# Fitting a nanobody to a charged face of PhoH

This site on the Acinetobacter phosphate starvation-inducible protein PhoH mixes long, flexible, positively charged side chains with nonpolar ones on a largely helical surface. A binder has to cover the nonpolar parts without leaving the neighbouring charges stripped of water and unpaired. Every structure and binding outcome described here is a computational prediction, and none is a measurement.

The target, possibly a single domain of the protein: MTAAIRRTVAFPGISVERLKSMLGAYNGHLKQIEQRLDVNISHRGDSFYIDGELEAVERAEGLLQRLRMQKPNSLNKSVPIRLRFI

The starting nanobody: EVQLAESGGGLVEPGGSLRLSCAASGRISSNIELGWGRQAPGKQRELVATISSDGDSDYVDSVKGRFTISRDNAKNTVYLQMNSLKPEDTAVYYCNAFDTSDDFDFELSWGQGTQVTVSS

Structure prediction before any mutation:
């Protein structure tokens, strides 16, 4: 009996380069978050829309904010988003 | 479970400095990543600085060169040195902990917040 919610996460002023780095090739980072946390993520401009159960949505938001923080062109191949969950 | 207690907020003039502290206690792994976020009135909470257990730091562009995150592992304490403060830095600042356990389990924790106001 858990209600699904939608949360909007905005990154005003984010550069196109930073946005592409967050998404990964073919939106690979988003697809991994969706699969691992059982959420749906869409994006439009500088905003992301996360649908799912509250706890899962909050976890996905936390990961998106950390992805935004990562330096572009990181060479750490063993941890693409510097978290161990991949 | 981790508990986070922030301190150091206050009222400061533009161009001034403040140093925030956050004591982490409870169940703390050796891999915990600490950080700071902020929530300005009418805005969503945003993460602004993080520091890994190895000491690697990351910042959002709006604070680079002005804010410095550091940690003291012996005290389980993270600091945010804020210099050249601007009115747009006015927000409640929250300590943040990101603790990745085994596999795909992680915990995300936020403190209660400390108010920083930058006004002449």
């Amino acid at each position: 009996m858990t209600a699904a919610i939608r949360r909007t996460v905005a990154f005003p002023g984010i550069s196109v380069e930073r946005l592409k780095s967050m998404l990964g090739a073919y939106n690979g980072h988003l697809k991994q978050i969706e699969q691992r946390l059982d959420v749906n993520i869409s994006h439009r401009g500088d905003s992301f829309y996360i649908d799912g159960e509250l706890e899962a949505v909050e976890r996905a938001e936390g990961l998106l904010q950390r992805l935004r923080m990562q330096k572009p062109n990181s060479l750490n191949k063993s941890v693409p988003i510097r978290l161990r969950f991949i | 479970e981790v508990q986070l207690a922030e301190s150091g907020g206050g009222l400061v003039e533009p161009g001034g400095s403040l140093r925030l502290s956050c004591a982490a206690s409870g169940r703390i792994s050796s891999n915990i990543e600490l950080g700071w976020g902020r929530q300005a009135p009418g805005k969503q909470r945003e993460l602004v600085a993080t520091i890994s257990s190895d000491g690697d730091s990351d910042y959002v562009d709006s604070v680079k060169g002005r804010f410095t995150i550091s940690r003291d592992n012996a005290k389980n304490t993270v600091y945010l040195q804020m210099n050249s403060l601007k009115p747009e830095d006015t927000a409640v600042y929250y300590c943040n902990a990101f603790d990745t356990s085994d596999d795909f389990d992680f915990e995300l924790s936020w403190g209660q917040g400390t108010q920083v106001t930058v006004s002449s």

Numbering is sequential along each chain, with no antibody scheme, and all changes are in the binder.

In the starting model, the binder's CDR3 lays Phe98, Phe104 and Phe106 around target Leu37 and Leu63. Binder Glu33 pairs with target Arg66, while framework residues 44, 45 and 47 meet target Val9, Ala10 and Gln65.

## Mutant 1

Weaker binding is computed for Asp58→Asn/Asp102→Arg/Phe106→Gln than for the starting design. In that design, CDR2's Asp58 forms salt bridges with target Lys71 and Arg82, Phe106 lies against target Leu37, Arg59 and Leu63, and Asp102 only grazes target Arg84.

The mutant has no reliable pose. Making the binder more positive against a basic surface may hurt, as may trading a ring for a polar amide, but the effects cannot be separated.

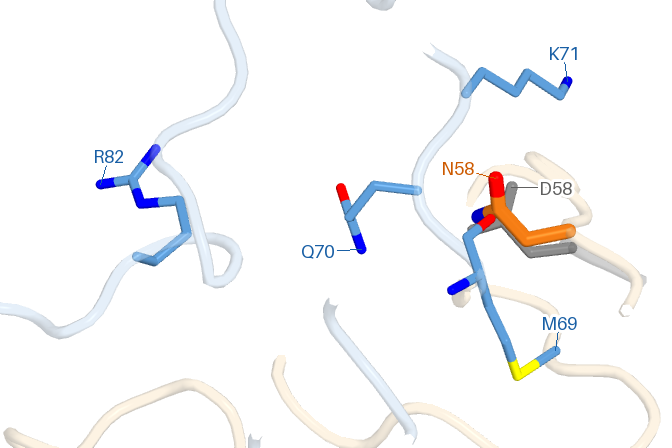
Asp58→Asn, with the old side chain gray, the new one orange, and target Met69, Gln70, Lys71 and Arg82 blue. These views use one predicted model apiece and draw its polar contacts as dashes; the description keeps to bonds found in a majority of the models.

## Mutant 2

Thr50→Ile/Asp105→Tyr is predicted to reduce affinity, so the starting design stays. Thr50 in CDR2 just brushes target Arg66 and Met69, and Asp105 in CDR3 has no steady partner. Both replacements are larger, but the mutant cannot be placed with confidence, and these sparse contacts do not explain the loss.

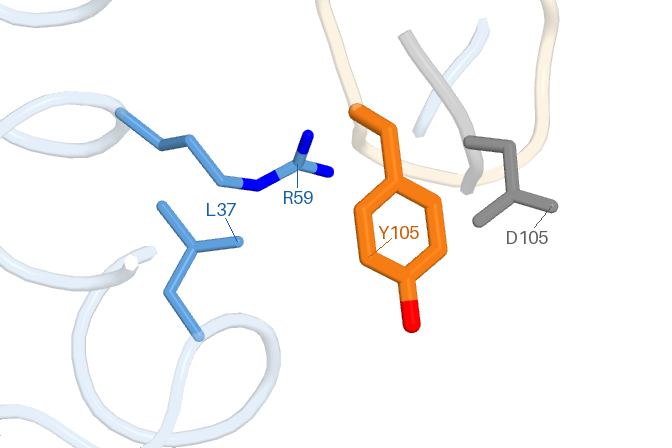
Asp105→Tyr, laid onto the earlier design's pose, near target Leu37 and Arg59.

## Mutant 3

Checked in silico, Phe104→Trp looks like an upgrade and becomes the best design so far. The phenylalanine rests on target Arg36 and Phe85. Tryptophan keeps the Arg36 contact and the backbone hydrogen bond to target Arg59, and reaches target Gln32, Ile33, Leu37, Leu63 and Leu83. Binder Thr50 also settles against target Met69.

The larger indole ring probably fills this mostly nonpolar patch between helices more completely.

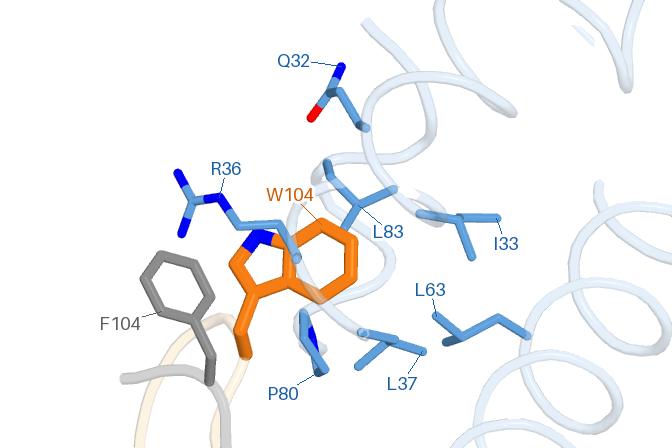
Phe104→Trp among target Gln32, Ile33, Arg36, Leu37, Leu63 and Leu83.

## Mutant 4

The binder bearing Phe106→Ala is predicted to stick far worse than the best design so far. Phe106 covers target Leu37, Arg59 and Leu63, and its backbone hydrogen-bonds to that arginine. With only a methyl group left, no dependable pose emerges. The ring therefore seems to supply important packing in this version of CDR3.

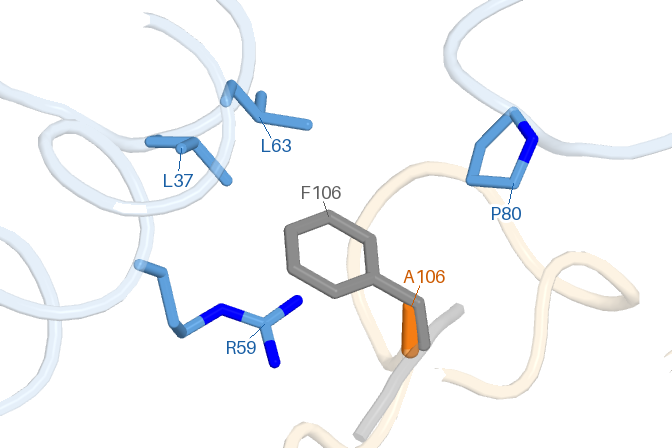
Phe106→Ala, laid onto the earlier design's pose, with target Leu37, Arg59, Leu63 and Pro80.

## Mutant 5

Tighter binding is computed for Trp104→Pro/Asp105→Trp/Glu107→Leu, and all three changes are carried forward. Pro104 covers less than the tryptophan it replaces, but touches target Leu37, Leu63 and Ile81 and keeps the backbone bond to target Arg59. Where Asp105 has no lasting contact, Trp105 lies against target Arg66, Ser78, Val79 and Pro80, hydrogen-bonding to the backbone of the last two. Neither residue at binder position 107 holds a contact.

The pose shifts. Binder Asp56 gains a salt bridge to target Lys71, and Asp58 one to target Arg66. Binder Asn96 and Phe106 lose their hydrogen bonds to the target, and Phe98 leaves target Leu63. Proline may stiffen the loop while tryptophan adds buried surface, though no single change can take the credit.

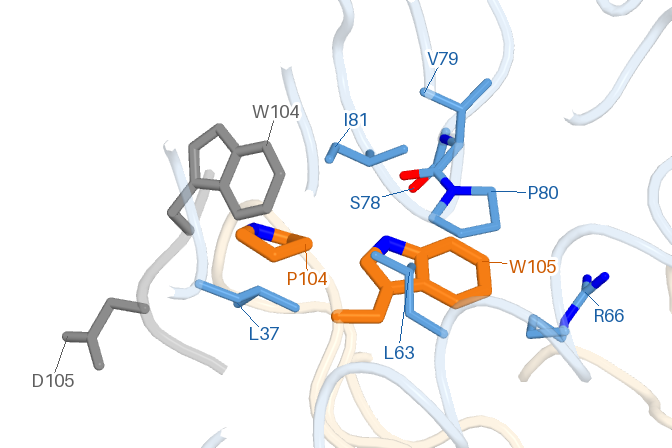
Trp104→Pro/Asp105→Trp with target Leu37, Leu63, Arg66 and Ser78 through Ile81.

## Mutant 6

In the modelled complex, Ser29→Asp/Ile32→Thr/Phe98→Lys is strongly affinity-reducing. The two CDR1 residues have no regular contact with the target, whereas Phe98 sits on target Gly62 and Arg66. A lysine near that arginine could be repelled in this loop arrangement. However, the mutant has no trustworthy pose, and the CDR1 changes could act indirectly.

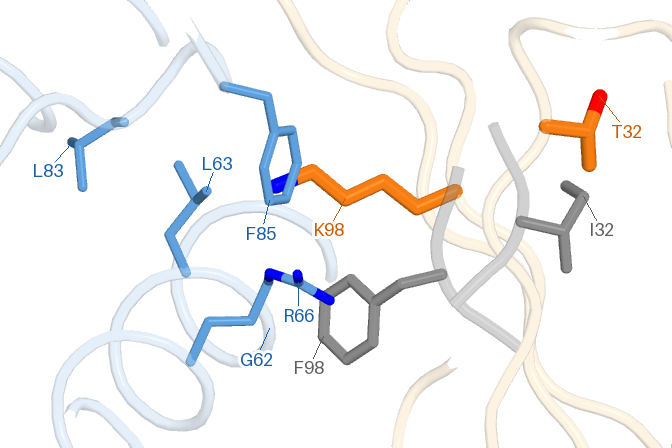
Phe98→Lys and Ile32→Thr with target Gly62, Leu63, Arg66, Leu83 and Phe85.

## Mutant 7

Ser52→Ala/Phe98→Lys looks like a large downgrade in silico. Ser52 in CDR2 has no stable target partner, Phe98 again gives up its ring beside target Gly62 and Arg66, and the binding mode becomes uncertain. The change shared with mutant 6 suggests that lysine is poorly tolerated with the rest of CDR3 as it stands, although neither mutant isolates it.

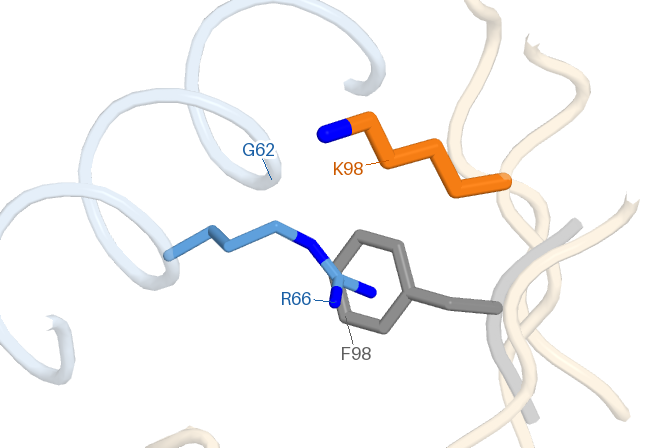
Phe98→Lys beside target Gly62 and Arg66.

## Mutant 8

With Phe98→Lys/Phe106→Ala, the binder is expected to stick better than the best design so far, and both changes are kept. Phe98's packing on target Gly62 and Arg66 gives way to a glancing contact between Lys98 and target Leu63. Phe106 by now rests only on target Arg59, which Ala106 hardly reaches.

Their neighbours rearrange. Trp105 now occupies the patch formed by target Arg36, Leu37, Leu63, Pro80 and Ile81, and Leu107 meets target Glu58 and Arg59. Binder Glu33 and Thr100 pick up target Ser78, and Thr50 leans on target Arg66. Asp103 leaves target Arg36 and Arg82 and pairs with target Arg59.

Both changes appear in earlier mutants with large predicted losses, so context matters. Removing the two rings together may let the loop carrying Pro104 and Trp105 seat differently, since the new side chains themselves touch so little.

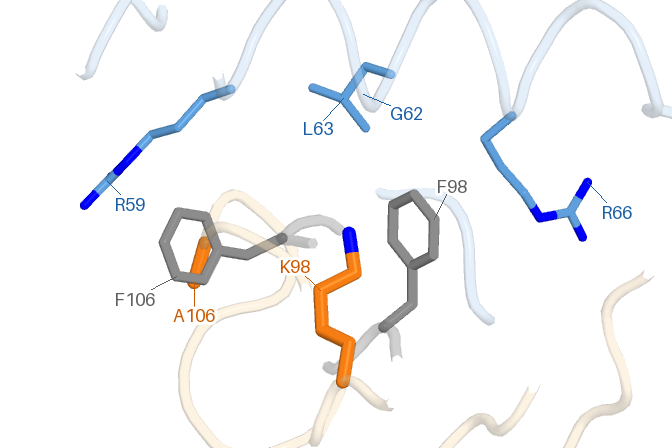
Phe98→Lys/Phe106→Ala with target Arg59, Gly62, Leu63 and Arg66.

## Mutant 9

Computed binding is much weaker for Asp58→Tyr/Leu107→Val. Asp58 bridges target Arg66 and Lys71, lies against target Met69 and hydrogen-bonds to target Asn76. Tyrosine brings bulk and no charge to that cluster, while valine shortens the side chain resting on target Glu58 and Arg59. Either could contribute, and no convincing pose is available to distinguish them.

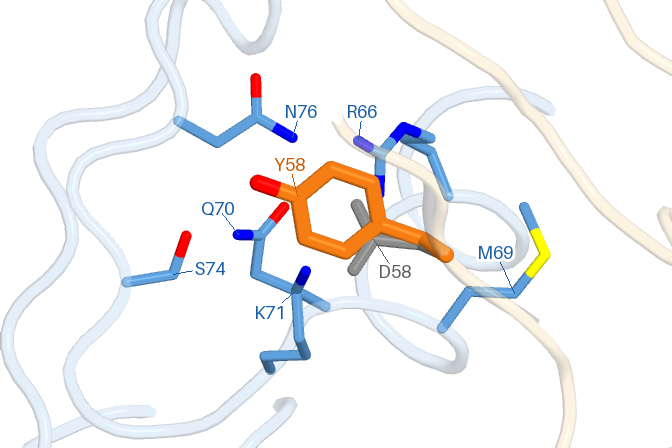
Asp58→Tyr, laid onto the earlier design's pose, near target Arg66, Met69, Lys71 and Asn76.

## Mutant 10

Asp58→Asn/Pro104→Phe is predicted to reduce affinity sharply. Asparagine keeps roughly the shape of Asp58 but cannot form its salt bridges with target Arg66 and Lys71. Replacing Pro104, which touches target Pro80, frees the backbone next to binder Trp105. Phenylalanine serves at 104 in the starting design, so any penalty there probably reflects the rearranged loop. The mutant's own pose is unresolved.

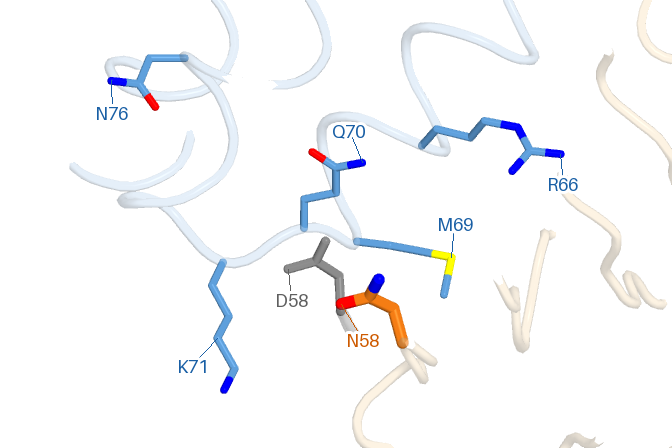
Asp58→Asn with target Arg66, Met69, Gln70, Lys71 and Asn76.

## Mutant 11

Modelled alone, Trp105→Asp looks like a major downgrade. The indole lies across target Arg36, Leu37, Leu63, Pro80 and Ile81, and without it no firm pose is found. A small carboxylate covers little of this patch and is costly to remove from water. Aspartate is the starting residue here, which suggests that the interface has come to depend on position 105 as CDR3 has changed.

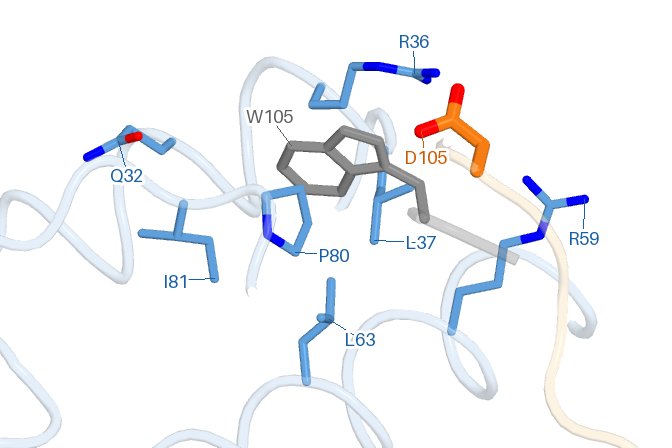
Trp105→Asp, laid onto the earlier design's pose, facing target Arg36, Leu37, Leu63, Pro80 and Ile81.

## Mutant 12

The binder carrying Asp58→Asn/Trp105→Asp is predicted to hold the target far less well than the best design so far. It lacks both the charge between target Arg66 and Lys71 and the ring over target Leu37 and Leu63, and its placement is unreliable. Given mutant 11, losing tryptophan could be enough, so this says little about asparagine.

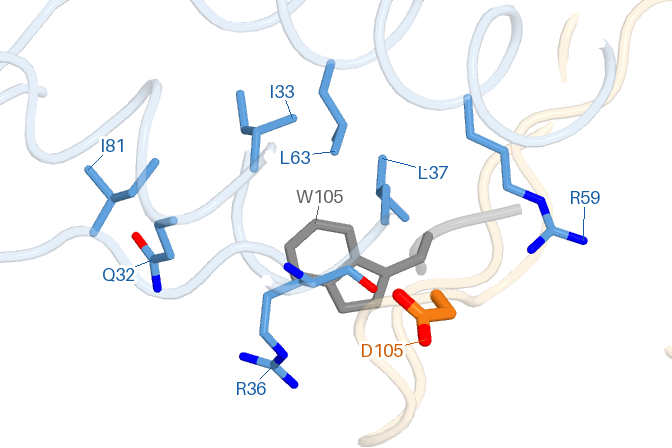
Trp105→Asp with target Ile33, Arg36, Leu37, Leu63 and Ile81.

## Mutant 13

For Asp56→Ala/Tyr59→Asp/Asp103→Arg, the computation gives far weaker binding. Asp56 pairs with target Lys71 and Asp103 with target Arg59, while binder Tyr59 only skims target Met69. Alanine removes the first pairing, and arginine puts like charges at the second. Poorer charge matching is a plausible cause, but no clear pose confirms it, and losing the tyrosine might disturb the nanobody itself.

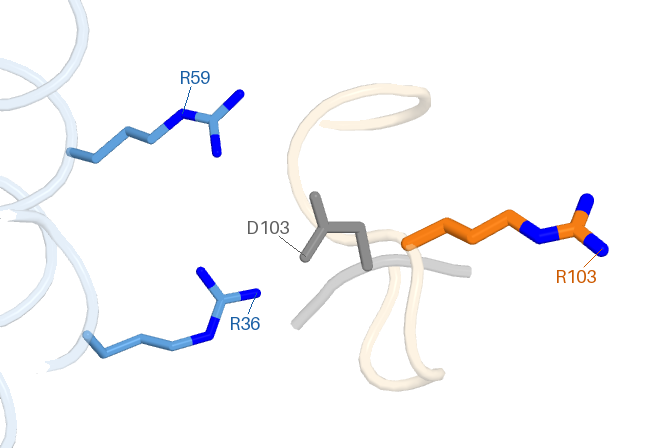
Asp103→Arg, laid onto the earlier design's pose, near target Arg36 and Arg59.

## Mutant 14

Asp58→Pro/Thr100→Glu greatly lowers predicted affinity and leaves the pose undefined. Proline cannot replace Asp58's salt bridges to target Arg66 and Lys71, and it may distort the CDR2 backbone. Glutamate puts a longer, charged side chain where Thr100 meets target Ser78, so it may share the blame.

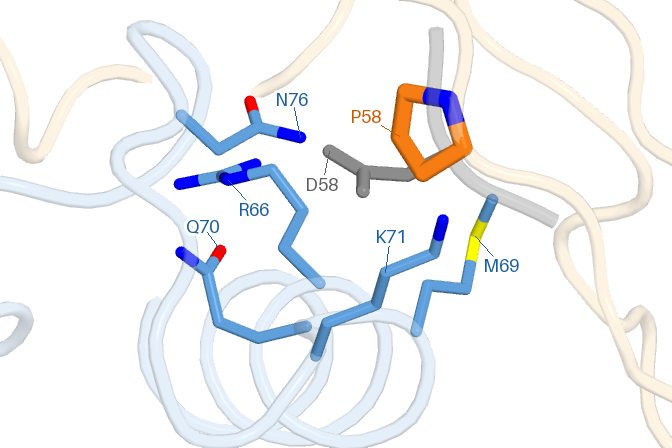
Asp58→Pro beside target Arg66, Met69, Gln70, Lys71 and Asn76.

## Mutant 15

In silico, Glu33→Leu/Ser57→Val appears to be a steep downgrade. Glu33 in CDR1 forms a salt bridge with target Arg66 and a hydrogen bond with target Ser78, and leucine's side chain can make neither. Ser57 bonds to target Lys71 through its backbone, which valine could in principle still do. Glu33 is thus the likelier source of the loss, though there is no credible mutant pose to check.

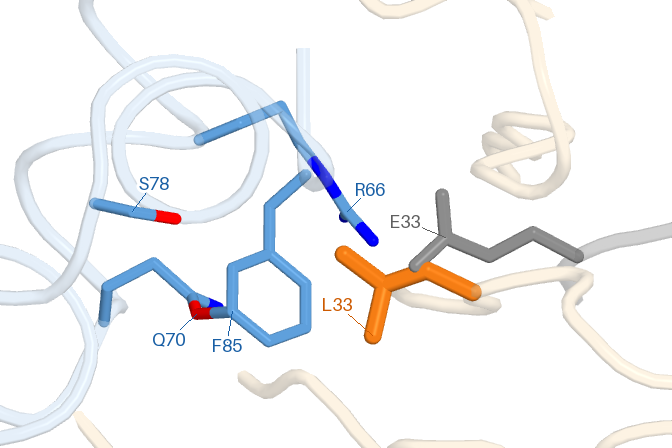
Glu33→Leu with target Arg66, Gln70, Ser78 and Phe85.

## Mutant 16

With Trp105→Gln, the modelled binder sticks much worse than the best design so far. Glutamine is neutral and longer than aspartate, yet it too yields no settled pose. The problem in mutant 11 is therefore probably more than charge: target Leu37, Leu63, Pro80 and Ile81 seem to need a broad nonpolar partner.

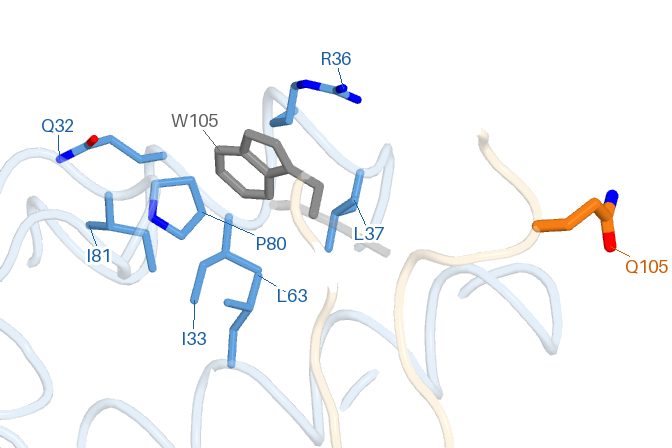
Trp105→Gln, laid onto the earlier design's pose, among target Arg36, Leu37, Leu63, Pro80 and Ile81.

## Mutant 17

Much weaker binding is computed for Asp56→Trp/Ser57→Trp/Trp105→Tyr. The CDR2 changes remove Asp56's salt bridge and put bulky rings at positions that contact target Lys71. Tyrosine keeps an aromatic ring for the patch around target Leu37 and Leu63, but is smaller and more polar than tryptophan. With three changes and a doubtful pose, whether tyrosine alone would serve remains open.

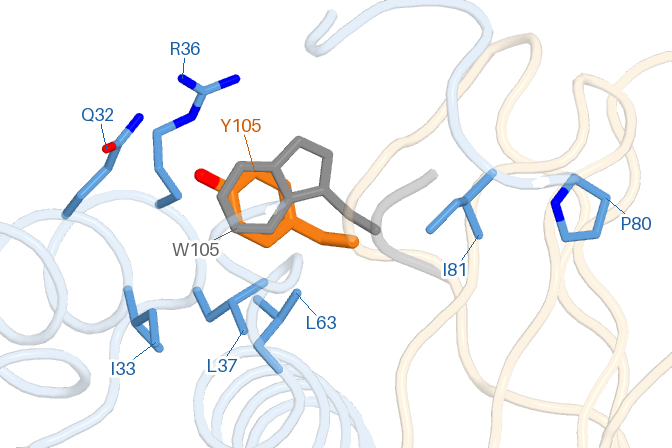
Trp105→Tyr facing target Arg36, Leu37, Leu63, Pro80 and Ile81.

## Mutant 18

Asp58→Asn/Trp105→Asp/Leu107→Glu is predicted to cut affinity heavily and is not kept. On top of the losses in mutant 12, it replaces the leucine lying on target Glu58 and Arg59 with an acid, which the first could repel and the second attract. No secure pose emerges, and the missing tryptophan could mask either effect.

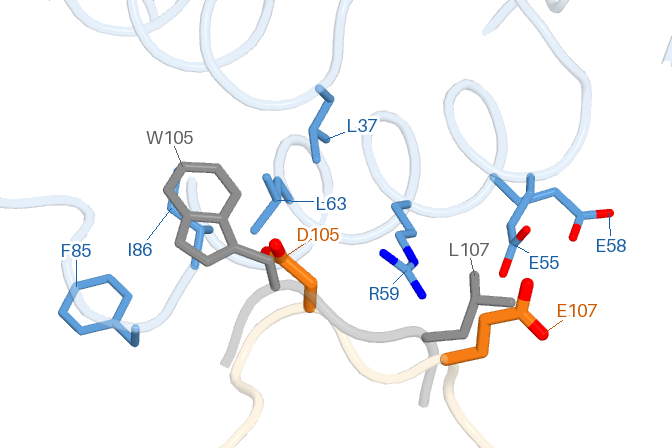
Trp105→Asp/Leu107→Glu with target Leu37, Glu55, Glu58, Arg59 and Leu63.

## What the target wants

The best design overall is mutant 8: EVQLAESGGGLVEPGGSLRLSCAASGRISSNIELGWGRQAPGKQRELVATISSDGDSDYVDSVKGRFTISRDNAKNTVYLQMNSLKPEDTAVYYCNAKDTSDDPWALLSWGQGTQVTVSS

It carries Phe98→Lys/Phe104→Pro/Asp105→Trp/Phe106→Ala/Glu107→Leu, all in CDR3. It is predicted to bind far better than the starting design, and its interface is modelled with confidence.

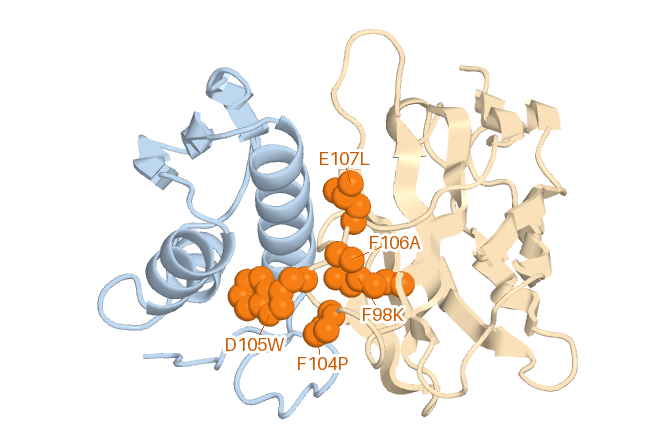
The final complex, with the target pale blue, the binder pale orange and side chains that differ from the start as orange spheres.

The predictions favor a large nonpolar ring on the patch around target Leu37 and Leu63. Tryptophan fills that role first from binder position 104 and finally from 105, where single changes give the clearest evidence against aspartate or glutamine. Lys98, Pro104, Ala106 and Leu107 are best treated as a supporting set, because their individual merits are unresolved and the effects at 98 and 106 appear to depend on the surrounding loop.

Around that patch, the predictions favor acids facing the target's basic side chains: binder Glu33 and Asp58 at target Arg66, binder Asp56 and Asp58 at target Lys71, and binder Asp103 at target Arg59. Every mutant that removes one is predicted to bind worse, though always alongside other changes. The framework contacts, including binder residues 44 to 47, Val60 and Asp61, remain untested. On this evidence, the changes to avoid are neutralizing or reversing those acids, crowding CDR2 with bulky side chains, and putting a smaller polar residue in place of Trp105.